The target here is a protein annotated as a cytotoxin, from Thermodesulfobacteriota; the chain shown may be one domain of it. The binder is a nanobody, a single antibody domain whose loops (CDR1, CDR2 and CDR3) do most of the touching. No laboratory measurements stand behind what follows: the structures and the effects on binding are all computational predictions.

Target sequence: MDSKRTKAFKSLFNNLPDNIKESARKQYKVFLENQSHPSLRRKQVGSTRNNRFKVYEVTICMGYRATYFRDEDVYVWFWIGTHDSFDKRY

Starting nanobody: QVQLVESGGGLVQAGGSLRLSCAASGRTSSVDTMGWFRQAPGKERESVAAIVLSVDATHYADSVKGRFTISRDNSKNTVYLQMNSLKPEDTAVYYCAAAADFYDFYGGRPAYWGQGTQVTVSS

Structure prediction before any mutation:
């Protein structure tokens, strides 16, 4: 598994409250051990217009989530934050 | 503003190769995904390939996997599309596109587009 974090993801993470950063680190460890772990509540999101991209979200904690896209064994994390902030950005 | 200029299109026999280039200029620091779309006559424009510049992560349409390769130069201002084993169905106008990130790129909202370059593959 090859996991990468974009410049935007790193910036969003750095701006999170400390307790949310800790929850994100915990959930990332869970993800590394088992990407299908129930606590992640992983689901596919993103546009179906092109049928070309596979974007997933995982739950960090109440109200917070992170998103990545996947191409084979490469995972690229590009967003972390609240549901509302995701909807406002996208 | 970011301006995109494509080059490298042309006419080639089936089985041949072409390399497309796209040079970006202007406020390029706002762009983290660049790539290519194509449009054949009478068809909708479709994504071909993209690269996330900050991490060199790539994505390809299923129809081109194994034949096309996207890459970029060291400055991250120019991306290339190496097209090998070309088929008549690859005939299209190829457009360079750029977006702030991968989600914007594939959500149908690339912020910047080139003028397009014609690729014609004869049998």
């Amino acid at each position: 598994m090859d996991s990468k974090r974009t410049k935007a993801f790193k910036s969003l993470f750095n701006n999170l409250p400390d307790n949310i950063k800790e929850s994100a680190r915990k959930q990332y460890k869970v993800f590394l051990e088992n990407q299908s772990h129930p606590s992640l509540r992983r689901k596919q999101v993103g546009s179906t217009r092109n049928n070309r991209f596979k974007v997933y979200e995982v739950t960090i904690c109440m109200g917070y989530r992170a998103t990545y896209f996947r191409d084979e064994d490469v995972y690229v994390w590009f967003w972390i934050g609240t549901h509302d902030s995701f909807d406002k950005r996208y | 503003q970011v301006q995109l200029v494509e080059s490298g299109g042309g006419l080639v026999q089936a089985g041949g190769s072409l390399r497309l280039s796209c040079a970006a200029s202007g406020r390029t620091s706002s762009v983290d995904t660049m790539g290519w779309f194509r449009q054949a006559p009478g068809k909708e424009r479709e994504s071909v390939a993209a690269i996330v510049l900050s991490v060199d992560a790539t994505h390809y349409a299923d129809s081109v996997k194994g034949r096309f390769t996207i890459s970029r130069d060291n400055s991250k201002n120019t991306v290339y599309l190496q097209m090998n084993s070309l088929k008549p169905e690859d005939t299209a106008v190829y457009y360079c596109a750029a977006a702030a990130d991968f989600y914007d790129f594939y959500g149908g909202r690339p912020a910047y587009w080139g003028q397009g370059t014609q690729v014609t593959v004869s049998s």

Both chains are numbered sequentially from their first residue, so the nanobody numbers do not follow an antibody scheme.

The site on the target combines strands, helix residues and loops. Its greasy part includes F53, F69, F78, W79, F86 and Y90. Around these lie positive charges, among them K4, K7, K54 and R89, while D71 adds a negative one.

In the starting model, CDR3 supplies much of the contact. F102 lies against the target's F53 and F69, Y103 reaches V55, F78, F86 and Y90, and Y106 meets F53. D101 and D104 both form salt bridges with R89. From CDR2, V52 rests on F69, V55 meets K4, and H59 hydrogen-bonds to the backbone of R52. This design is the first reference. Each mutant is compared with the current reference, and replaces it only if it is predicted to be better.

## Mutant 1: positions 54, 102, 103 and 104

Q: In CDR2 the edit is S54R; in CDR3 the edits are F102Y, Y103W and D104S. How does the mutant compare with the reference?

A: The modelled interface deteriorates sharply, so the reference stays. The model finds no reliable placement for the mutant, and its new contacts cannot be read. In the reference, S54 only grazes the target's T6 and K7, while the three CDR3 residues make firm contacts. One plausible factor is D104S, since serine has no charge to pair with R89. The four edits come together, so none can be blamed alone.

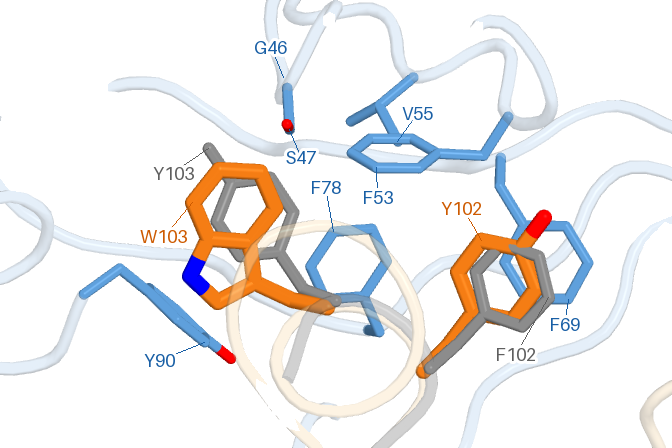
Y103W and F102Y near target residues F53, V55, F69, F78 and Y90, with the old side chains gray, the new ones orange and the target's residues blue. Here and below, any dashes link polar atoms that lie close in one sampled model; the text counts only contacts that most of the models share.

## Mutant 2: positions 32 and 103

Q: Y103W returns, this time with D32T in CDR1. Does the smaller set of edits fare differently?

A: It is also far inferior by the score, and the reference is kept. D32 has only a slight contact with the target's T6, whereas Y103 sits among V55, F78, F86 and Y90. Tryptophan is larger than tyrosine, so it may not fit that space. This is an inference: no confident arrangement emerges, and D32T is not tested separately.

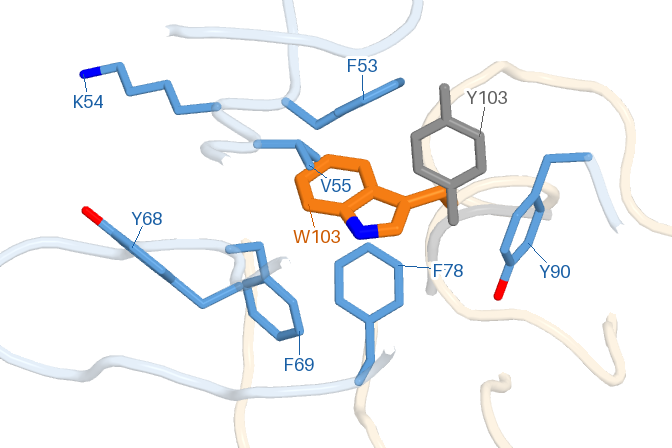
Y103W near target residues F53, V55, F69, F78 and Y90.

## Mutant 3: positions 101, 102, 106 and 108

Q: Four CDR3 edits come next: D101E, F102L, Y106P and G108S. What do they do to the prediction?

A: They are expected to hurt, and badly; none is carried forward. D101 has a salt bridge with R89 and also bonds to and packs against Y90. F102 covers F53 and F69, Y106 touches F53, and G108 lies close to R49 without much contact. Glutamate keeps the negative charge of D101, so charge loss cannot be the explanation there. Leucine does give up the aromatic ring of F102, which may matter beside two phenylalanines. The model offers no dependable pose to settle it.

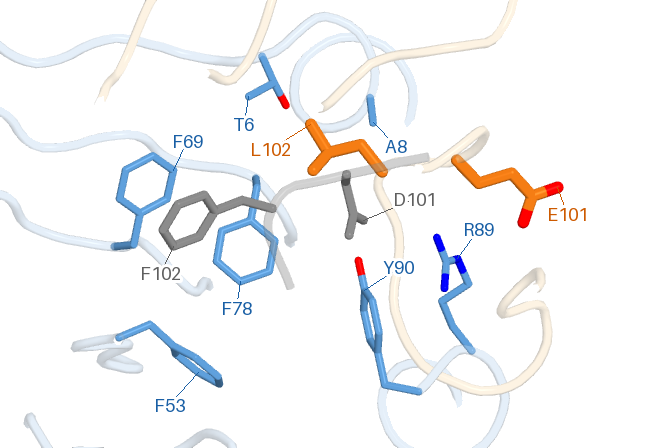
F102L and D101E near target residues F53, F69, F78, R89 and Y90.

## Mutant 4: positions 54, 101, 102 and 104

Q: S54K changes CDR2, while D101N, F102I and D104Y change CDR3. Is this combination superior to the reference?

A: No, predicted binding is greatly reduced, and the reference remains. Both aspartates that pair with the target's R89 are replaced by uncharged residues, and the ring of F102 over F53 and F69 gives way to isoleucine. The loss of D104's charge is a reasonable suspect. The mutant's own contacts are too uncertain to read, and the edits cannot be separated.

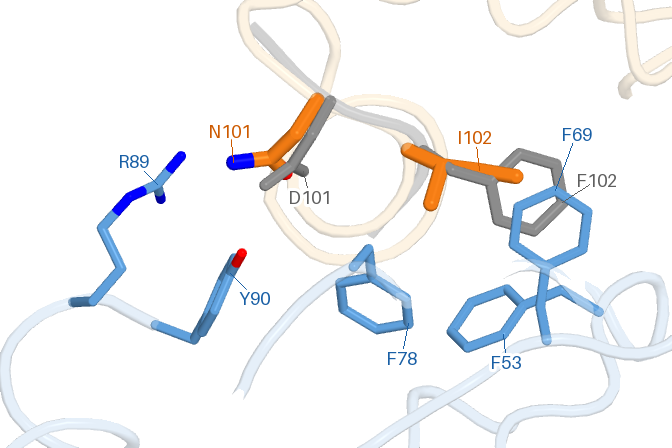
D101N and F102I near target residues F53, F69, F78, R89 and Y90.

## Mutant 5: positions 33, 102, 103 and 106

Q: T33V in CDR1 joins F102Y, Y103A and Y106F in CDR3. What does the model make of it?

A: The interface deteriorates by a wide margin, and the reference does not change. T33 has no steady contact with the target, so it offers no obvious explanation. Y103 spans V55, F78, F86 and Y90, and alanine is probably too small to fill the same space by itself. Y106F keeps an aromatic ring facing F53, yet the mutant as a whole still has no trustworthy pose.

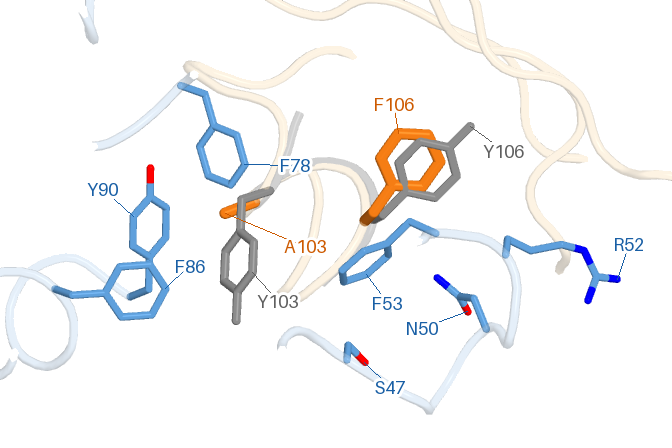
Y103A and Y106F near target residues F53, F78, F86 and Y90.

## Mutant 6: positions 55 and 102

Q: Only two edits are made here, V55G in CDR2 and F102L in CDR3. Is the effect correspondingly small?

A: It is not: the mutant is much inferior by the score, and neither edit is kept. V55 packs against the target's K4 and hydrogen-bonds to it through its own backbone. Glycine has no side chain to supply that packing, which may contribute. F102L also removes a ring from F53 and F69, so the two effects remain entangled.

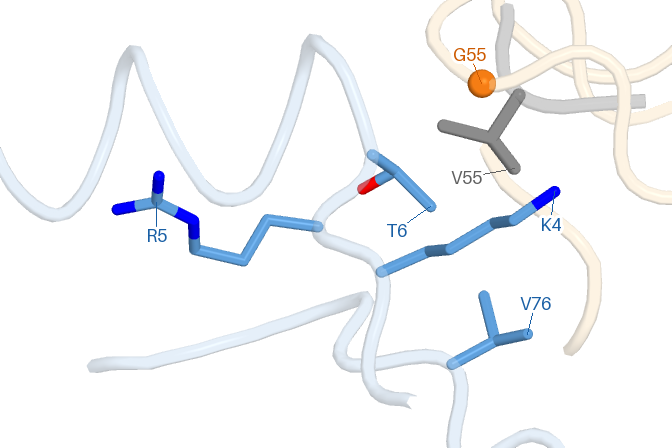
V55G near target residues K4, R5, T6 and V76.

## Mutant 7: positions 55, 103, 106 and 107

Q: V55L is combined with Y103L, Y106D and G107F. Where does this leave the interface?

A: Predicted binding falls heavily, and the reference holds its place. In the reference, V55 meets K4, Y103 covers a largely aromatic patch, Y106 packs against F53, and G107 just reaches F53. A likely problem is Y106D, because a charged aspartate is a poor partner for a greasy phenylalanine. With no settled pose, the large new side chain at 107 cannot be judged on its own.

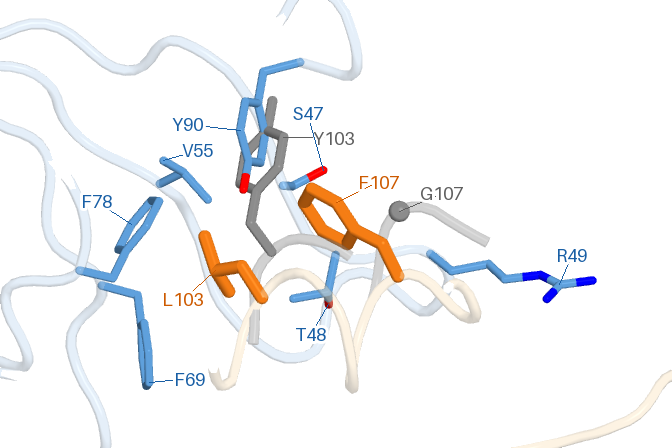
Y103L and G107F near target residues V55, F69, F78 and Y90.

## Mutant 8: positions 55, 102, 106 and 107

Q: The edits are V55T, F102L, Y106T and G107L. Does this set help or hurt?

A: It is expected to hurt, by a large amount, so all four are dropped. V55 contacts K4, F102 lies against F53 and F69, and Y106 also meets F53. Threonine at 106 is smaller and more polar than tyrosine, which may weaken the greasy contact. G107L adds bulk where glycine has only a light touch on F53, but the model does not show where that bulk would reliably go.

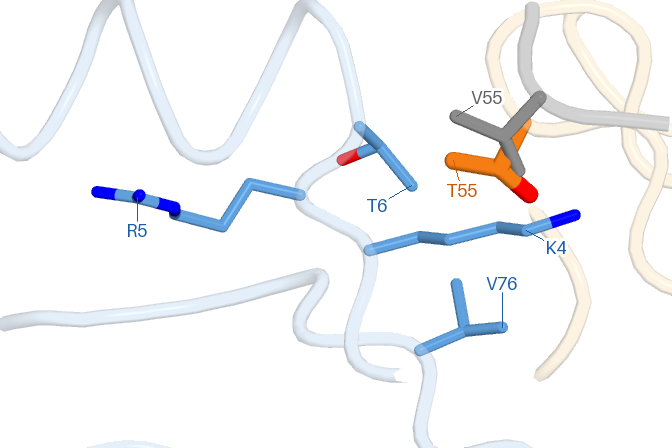
V55T near target residues K4, R5, T6 and V76.

## Mutant 9: positions 54, 59, 106 and 107

Q: CDR2 receives S54P and H59Y; CDR3 receives Y106N and G107R. How does the mutant rank?

A: Far below the reference, which is retained. H59 hydrogen-bonds through its side chain to the backbone of the target's R52, Y106 packs against F53, and S54 and G107 make only passing contacts. Arginine at 107 may be unwelcome because the target side already carries many positive charges. The result says nothing definite about H59Y, which is only one of four edits in a mutant without a clear pose.

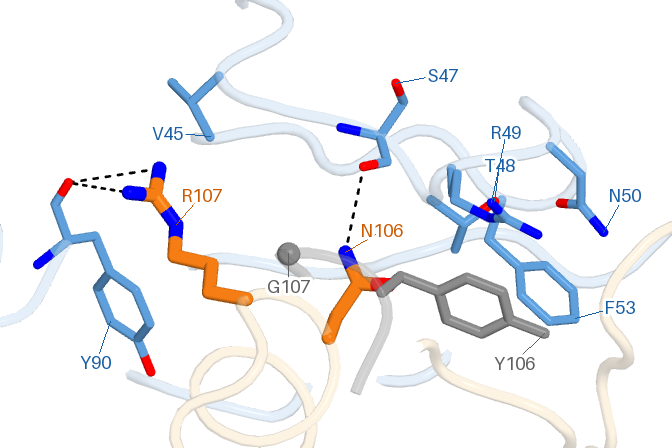
Y106N and G107R near target residues V45, R49, N50, F53 and Y90.

## Mutant 10: positions 102, 103, 104 and 106

Q: Four contacting residues of CDR3 change together: F102L, Y103H, D104N and Y106R. What follows?

A: The modelled interface is much worse, and the reference continues unchanged. The replaced side chains cover F53, F69, V55, F78, F86 and Y90, and D104 pairs with R89. Asparagine resembles aspartate in size but lacks its charge, so the salt bridge cannot survive. That loss probably contributes, though the other three edits alter the same loop.

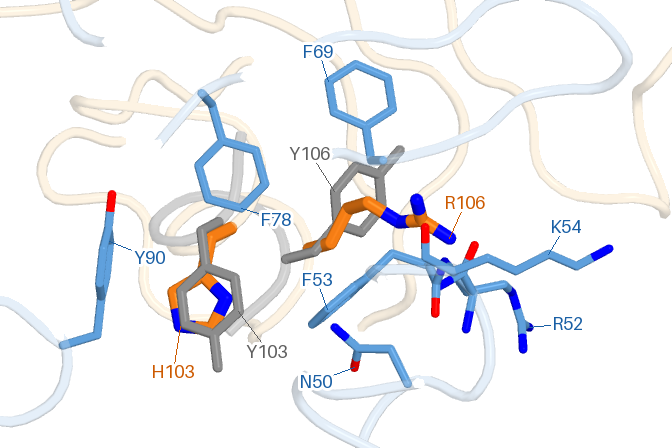
Y103H and Y106R near target residues F53, F69, F78 and Y90.

## Mutant 11: positions 52 and 101

Q: V52L lengthens a greasy side chain in CDR2, and D101Y swaps a charged CDR3 residue for an aromatic one. Which way does the score move?

A: The mutant is far superior by the score, and both edits carry forward in a new reference. L52 still packs on F69. Y101 gives up D101's contacts with R89 and Y90 and rests on the target's A8 instead.

The whole pose shifts. Y103 leaves V55, while E46 packs on R52 and S47 gains hydrogen bonds with N50 and the backbone of R52. In the new reference, Y106 also spans N51, F53, V55 and Y90. The gain may reflect this wider rearrangement, and the two edits are not separated.

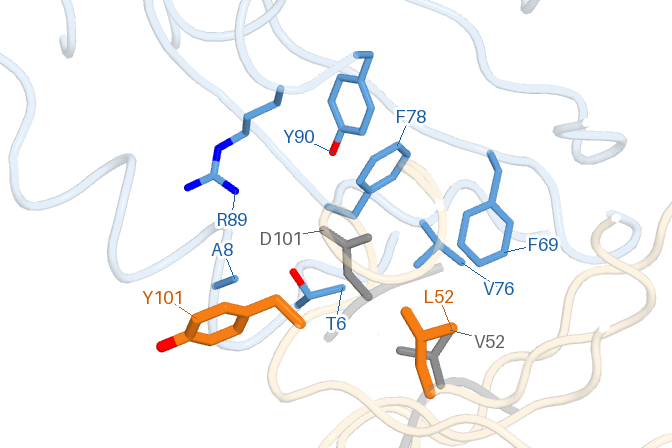
D101Y and V52L near target residues A8, F69, V76, R89 and Y90.

## Mutant 12: positions 101 and 106

Q: Starting from the new reference, Y101S and Y106L shrink two CDR3 side chains. Does the interface tolerate this?

A: Predicted binding is strongly reduced, and neither edit is kept. Y101 packs on A8, and Y106 covers N51, F53, V55 and Y90. Both replacements are smaller, so they may leave space that nothing else fills. The model gives no firm pose with which to check this.

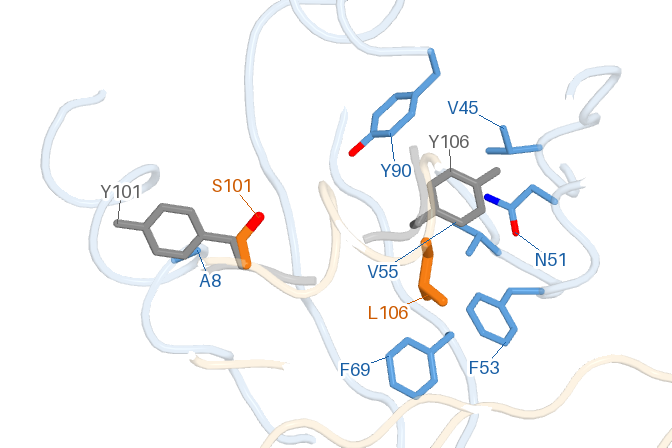
Y106L and Y101S near target residues A8, N51, F53, V55 and Y90.

## Mutant 13: positions 101, 105, 106 and 109

Q: Now the edits are Y101T, F105W, Y106D and R109K. Is the mutant better or worse?

A: Much worse by the score, so the reference survives. Y101 touches A8, F105 packs on F53, Y106 reaches across four target residues, and R109 is only near R89. Aspartate at 106 again sets a charge against a mostly greasy surface, a probable cost. The other edits may contribute too, and no reliable contacts distinguish them.

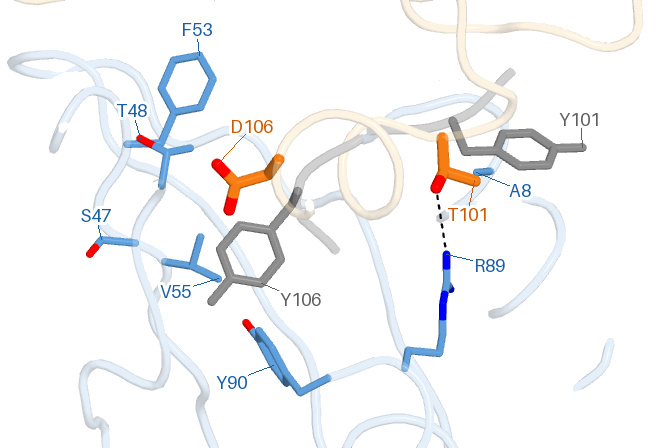
Y106D and Y101T near target residues A8, F53, V55, R89 and Y90.

## Mutant 14: positions 101 and 103

Q: Y101S and Y103A remove two aromatic rings from CDR3. What does the prediction say?

A: The interface deteriorates severely, and both tyrosines stay. Y101 packs on A8. Y103 touches A8, F78, W79 and R89, and its backbone hydrogen-bonds to Y90. Serine and alanine are much smaller, so lost coverage is a sensible inference, but the mutant's pose is too uncertain to confirm it.

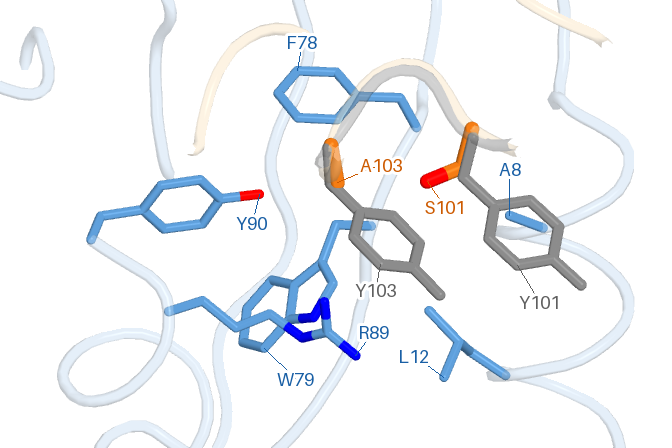
Y103A and Y101S near target residues A8, F78, W79, R89 and Y90.

## Mutant 15: positions 52, 101, 106 and 107

Q: Y101S and Y106L appear together again, now with L52V and G107F. Does the company they keep matter?

A: It appears to: the modelled interface improves plainly, and all four edits enter the reference. V52 packs on T6 as well as F69, and A57 now reaches F69. S101 scarcely meets A8, while L106 keeps N51, F53 and V55 but gives up Y90.

The largest new contact is F107, which packs on V55, F78, F86 and Y90. Its ring may fill space that the smaller side chains leave. Against mutant 12, the difference is L52V and G107F together, so neither earns sole credit.

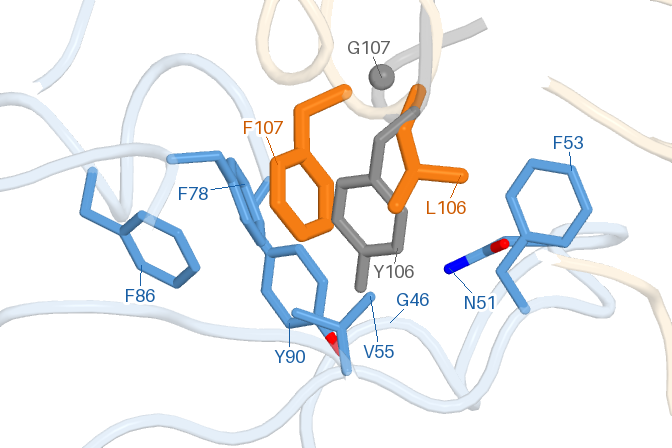
Y106L and G107F near target residues N51, F53, V55, F78, F86 and Y90.

## Mutant 16: positions 52 and 54

Q: Two CDR2 edits follow, V52H and S54N. How does the reference stand up to them?

A: It stands, because the mutant is far inferior by the score. V52 packs on T6 and F69, while S54 has a minor contact with K7. Histidine is more polar than valine or leucine and may suit the spot beside F69 less well. S54N is present too, and the pose is not dependable.

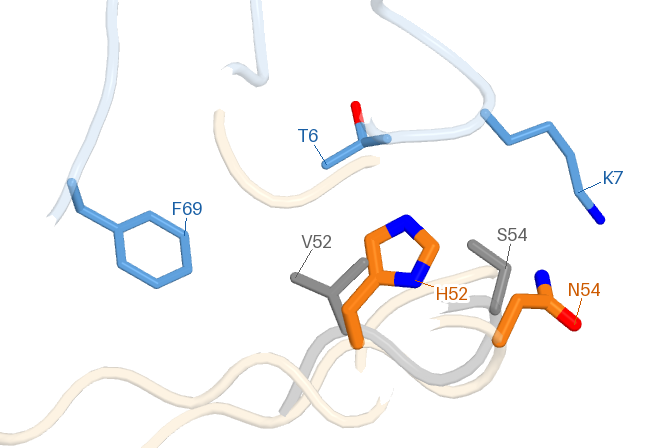
V52H and S54N near target residues T6, K7 and F69.

## Mutant 17: positions 105 and 106

Q: F105S and L106V trim neighbouring greasy residues in CDR3. Is the loss tolerated?

A: Predicted binding drops substantially, and both edits are rejected. F105 packs on F53, and L106 on N51, F53 and V55. Serine is small and polar, so it can offer F53 much less greasy surface. That probably matters, though L106V also shortens a side chain and the two are untested apart.

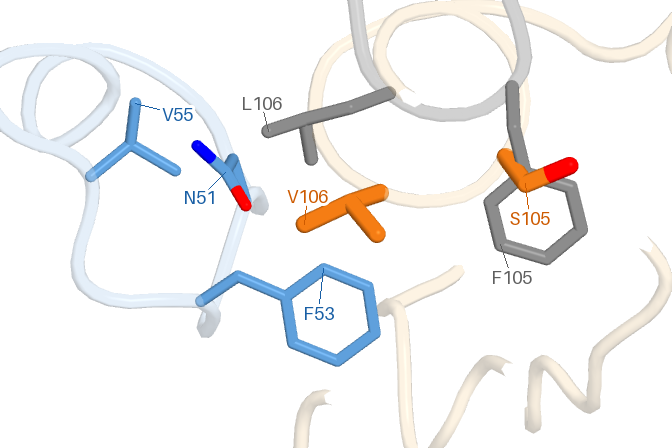
L106V and F105S near target residues N51, F53 and V55.

## Mutant 18: positions 56 and 108

Q: D56S alters the edge of the CDR2 contact, and G108H adds a side chain in CDR3. Does either show up in the score?

A: Predicted binding is essentially unchanged, so the reference is kept. S56 has the same faint contacts with K4 and D71 as D56 does. H108 gains a hydrogen bond to R89, where G108 has hardly any contact. The contacts do not explain why this new bond brings no net benefit.

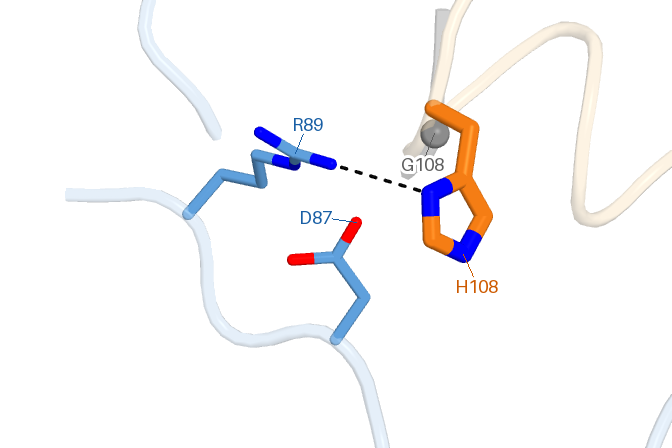
G108H near target residues D87 and R89.

## Mutant 19: positions 59 and 103

Q: H59Y and Y103A have each appeared before in other company. What happens when they meet in the current reference?

A: The interface is predicted to improve plainly, and both edits are carried forward. Y59 keeps the hydrogen bond to the backbone of K54 and packs on K54 and F69, though no longer on F53. A103 leaves W79 and F86 but still touches F78 and now meets Y90.

D104 gains a hydrogen bond to Y90, and F107 adds F53 to its contacts. The contacts of E46 and S47 with R52 disappear. Alanine may be acceptable here because F107 already covers much of the greasy patch, but H59Y shares the credit.

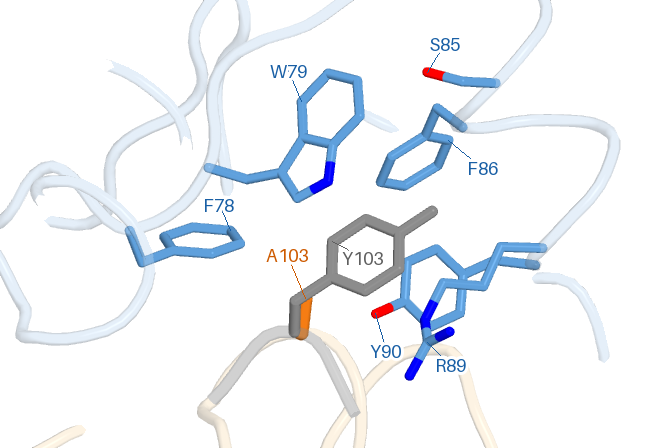
Y103A near target residues F78, W79, F86, R89 and Y90.

## The design that stands at the end

Mutant 19 is the overall best, and is predicted to be far better than the start. It differs there by H59Y, D101S, Y103A, Y106L and G107F; position 52 is valine again.

Final nanobody: QVQLVESGGGLVQAGGSLRLSCAASGRTSSVDTMGWFRQAPGKERESVAAIVLSVDATYYADSVKGRFTISRDNSKNTVYLQMNSLKPEDTAVYYCAAAASFADFLFGRPAYWGQGTQVTVSS

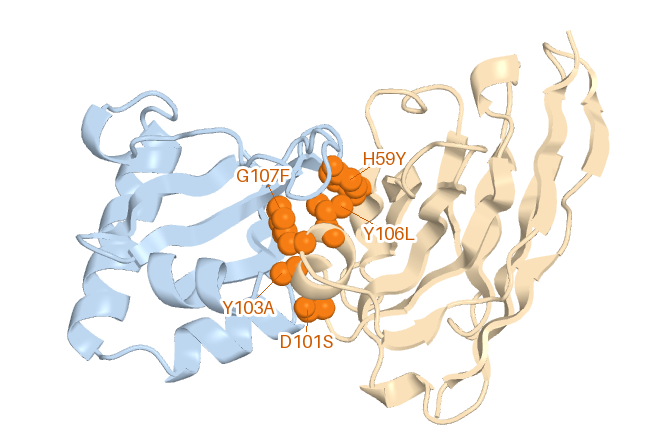
The whole final complex, with the target pale blue, the binder pale orange and the side chains that differ from the start shown as orange spheres.

## What this target wants from a binder

The predictions favor a greasy CDR3 surface against the target's aromatic patch. In the final model, F107 is its broadest contact, touching V45, F53, V55, F78, F86 and Y90. Phenylalanine at 107 also appears in a losing mutant, so its value seems to depend on its neighbours. F102 packs on F69 and F78, and every mutant that replaces it loses, always alongside other edits. At 106, leucine works once F107 and V52 are present, while the charged or polar replacements all sit in losing mutants.

Position 103 depends on context. Alanine loses twice while 107 is glycine and succeeds only after F107 arrives. Small is therefore not always better there; something else probably has to cover the patch.

One negative charge is worth keeping. D104 pairs with R89 and bonds to Y90, and its uncharged replacements occur only in losing groups. D101 proves less essential, since the design improves after it is replaced.

CDR2 wants modest greasy side chains at 52, where valine and leucine both serve and histidine appears in a loser. V55 is best left alone on present evidence: it packs on K4 and T6, and its backbone bonds to K4. Y59 combines a hydrogen bond to the backbone of K54 with packing on K54 and F69. Nearby, T58 bonds to D71, and D62 forms a salt bridge with K54.

The predictions advise against putting charge at 106, giving up the charge at 104, or shrinking CDR3 side chains without a replacement for the lost contact. They also caution that a new hydrogen bond, like that of H108, need not improve the whole. Most edits were tried in groups, so these remain leanings rather than rules.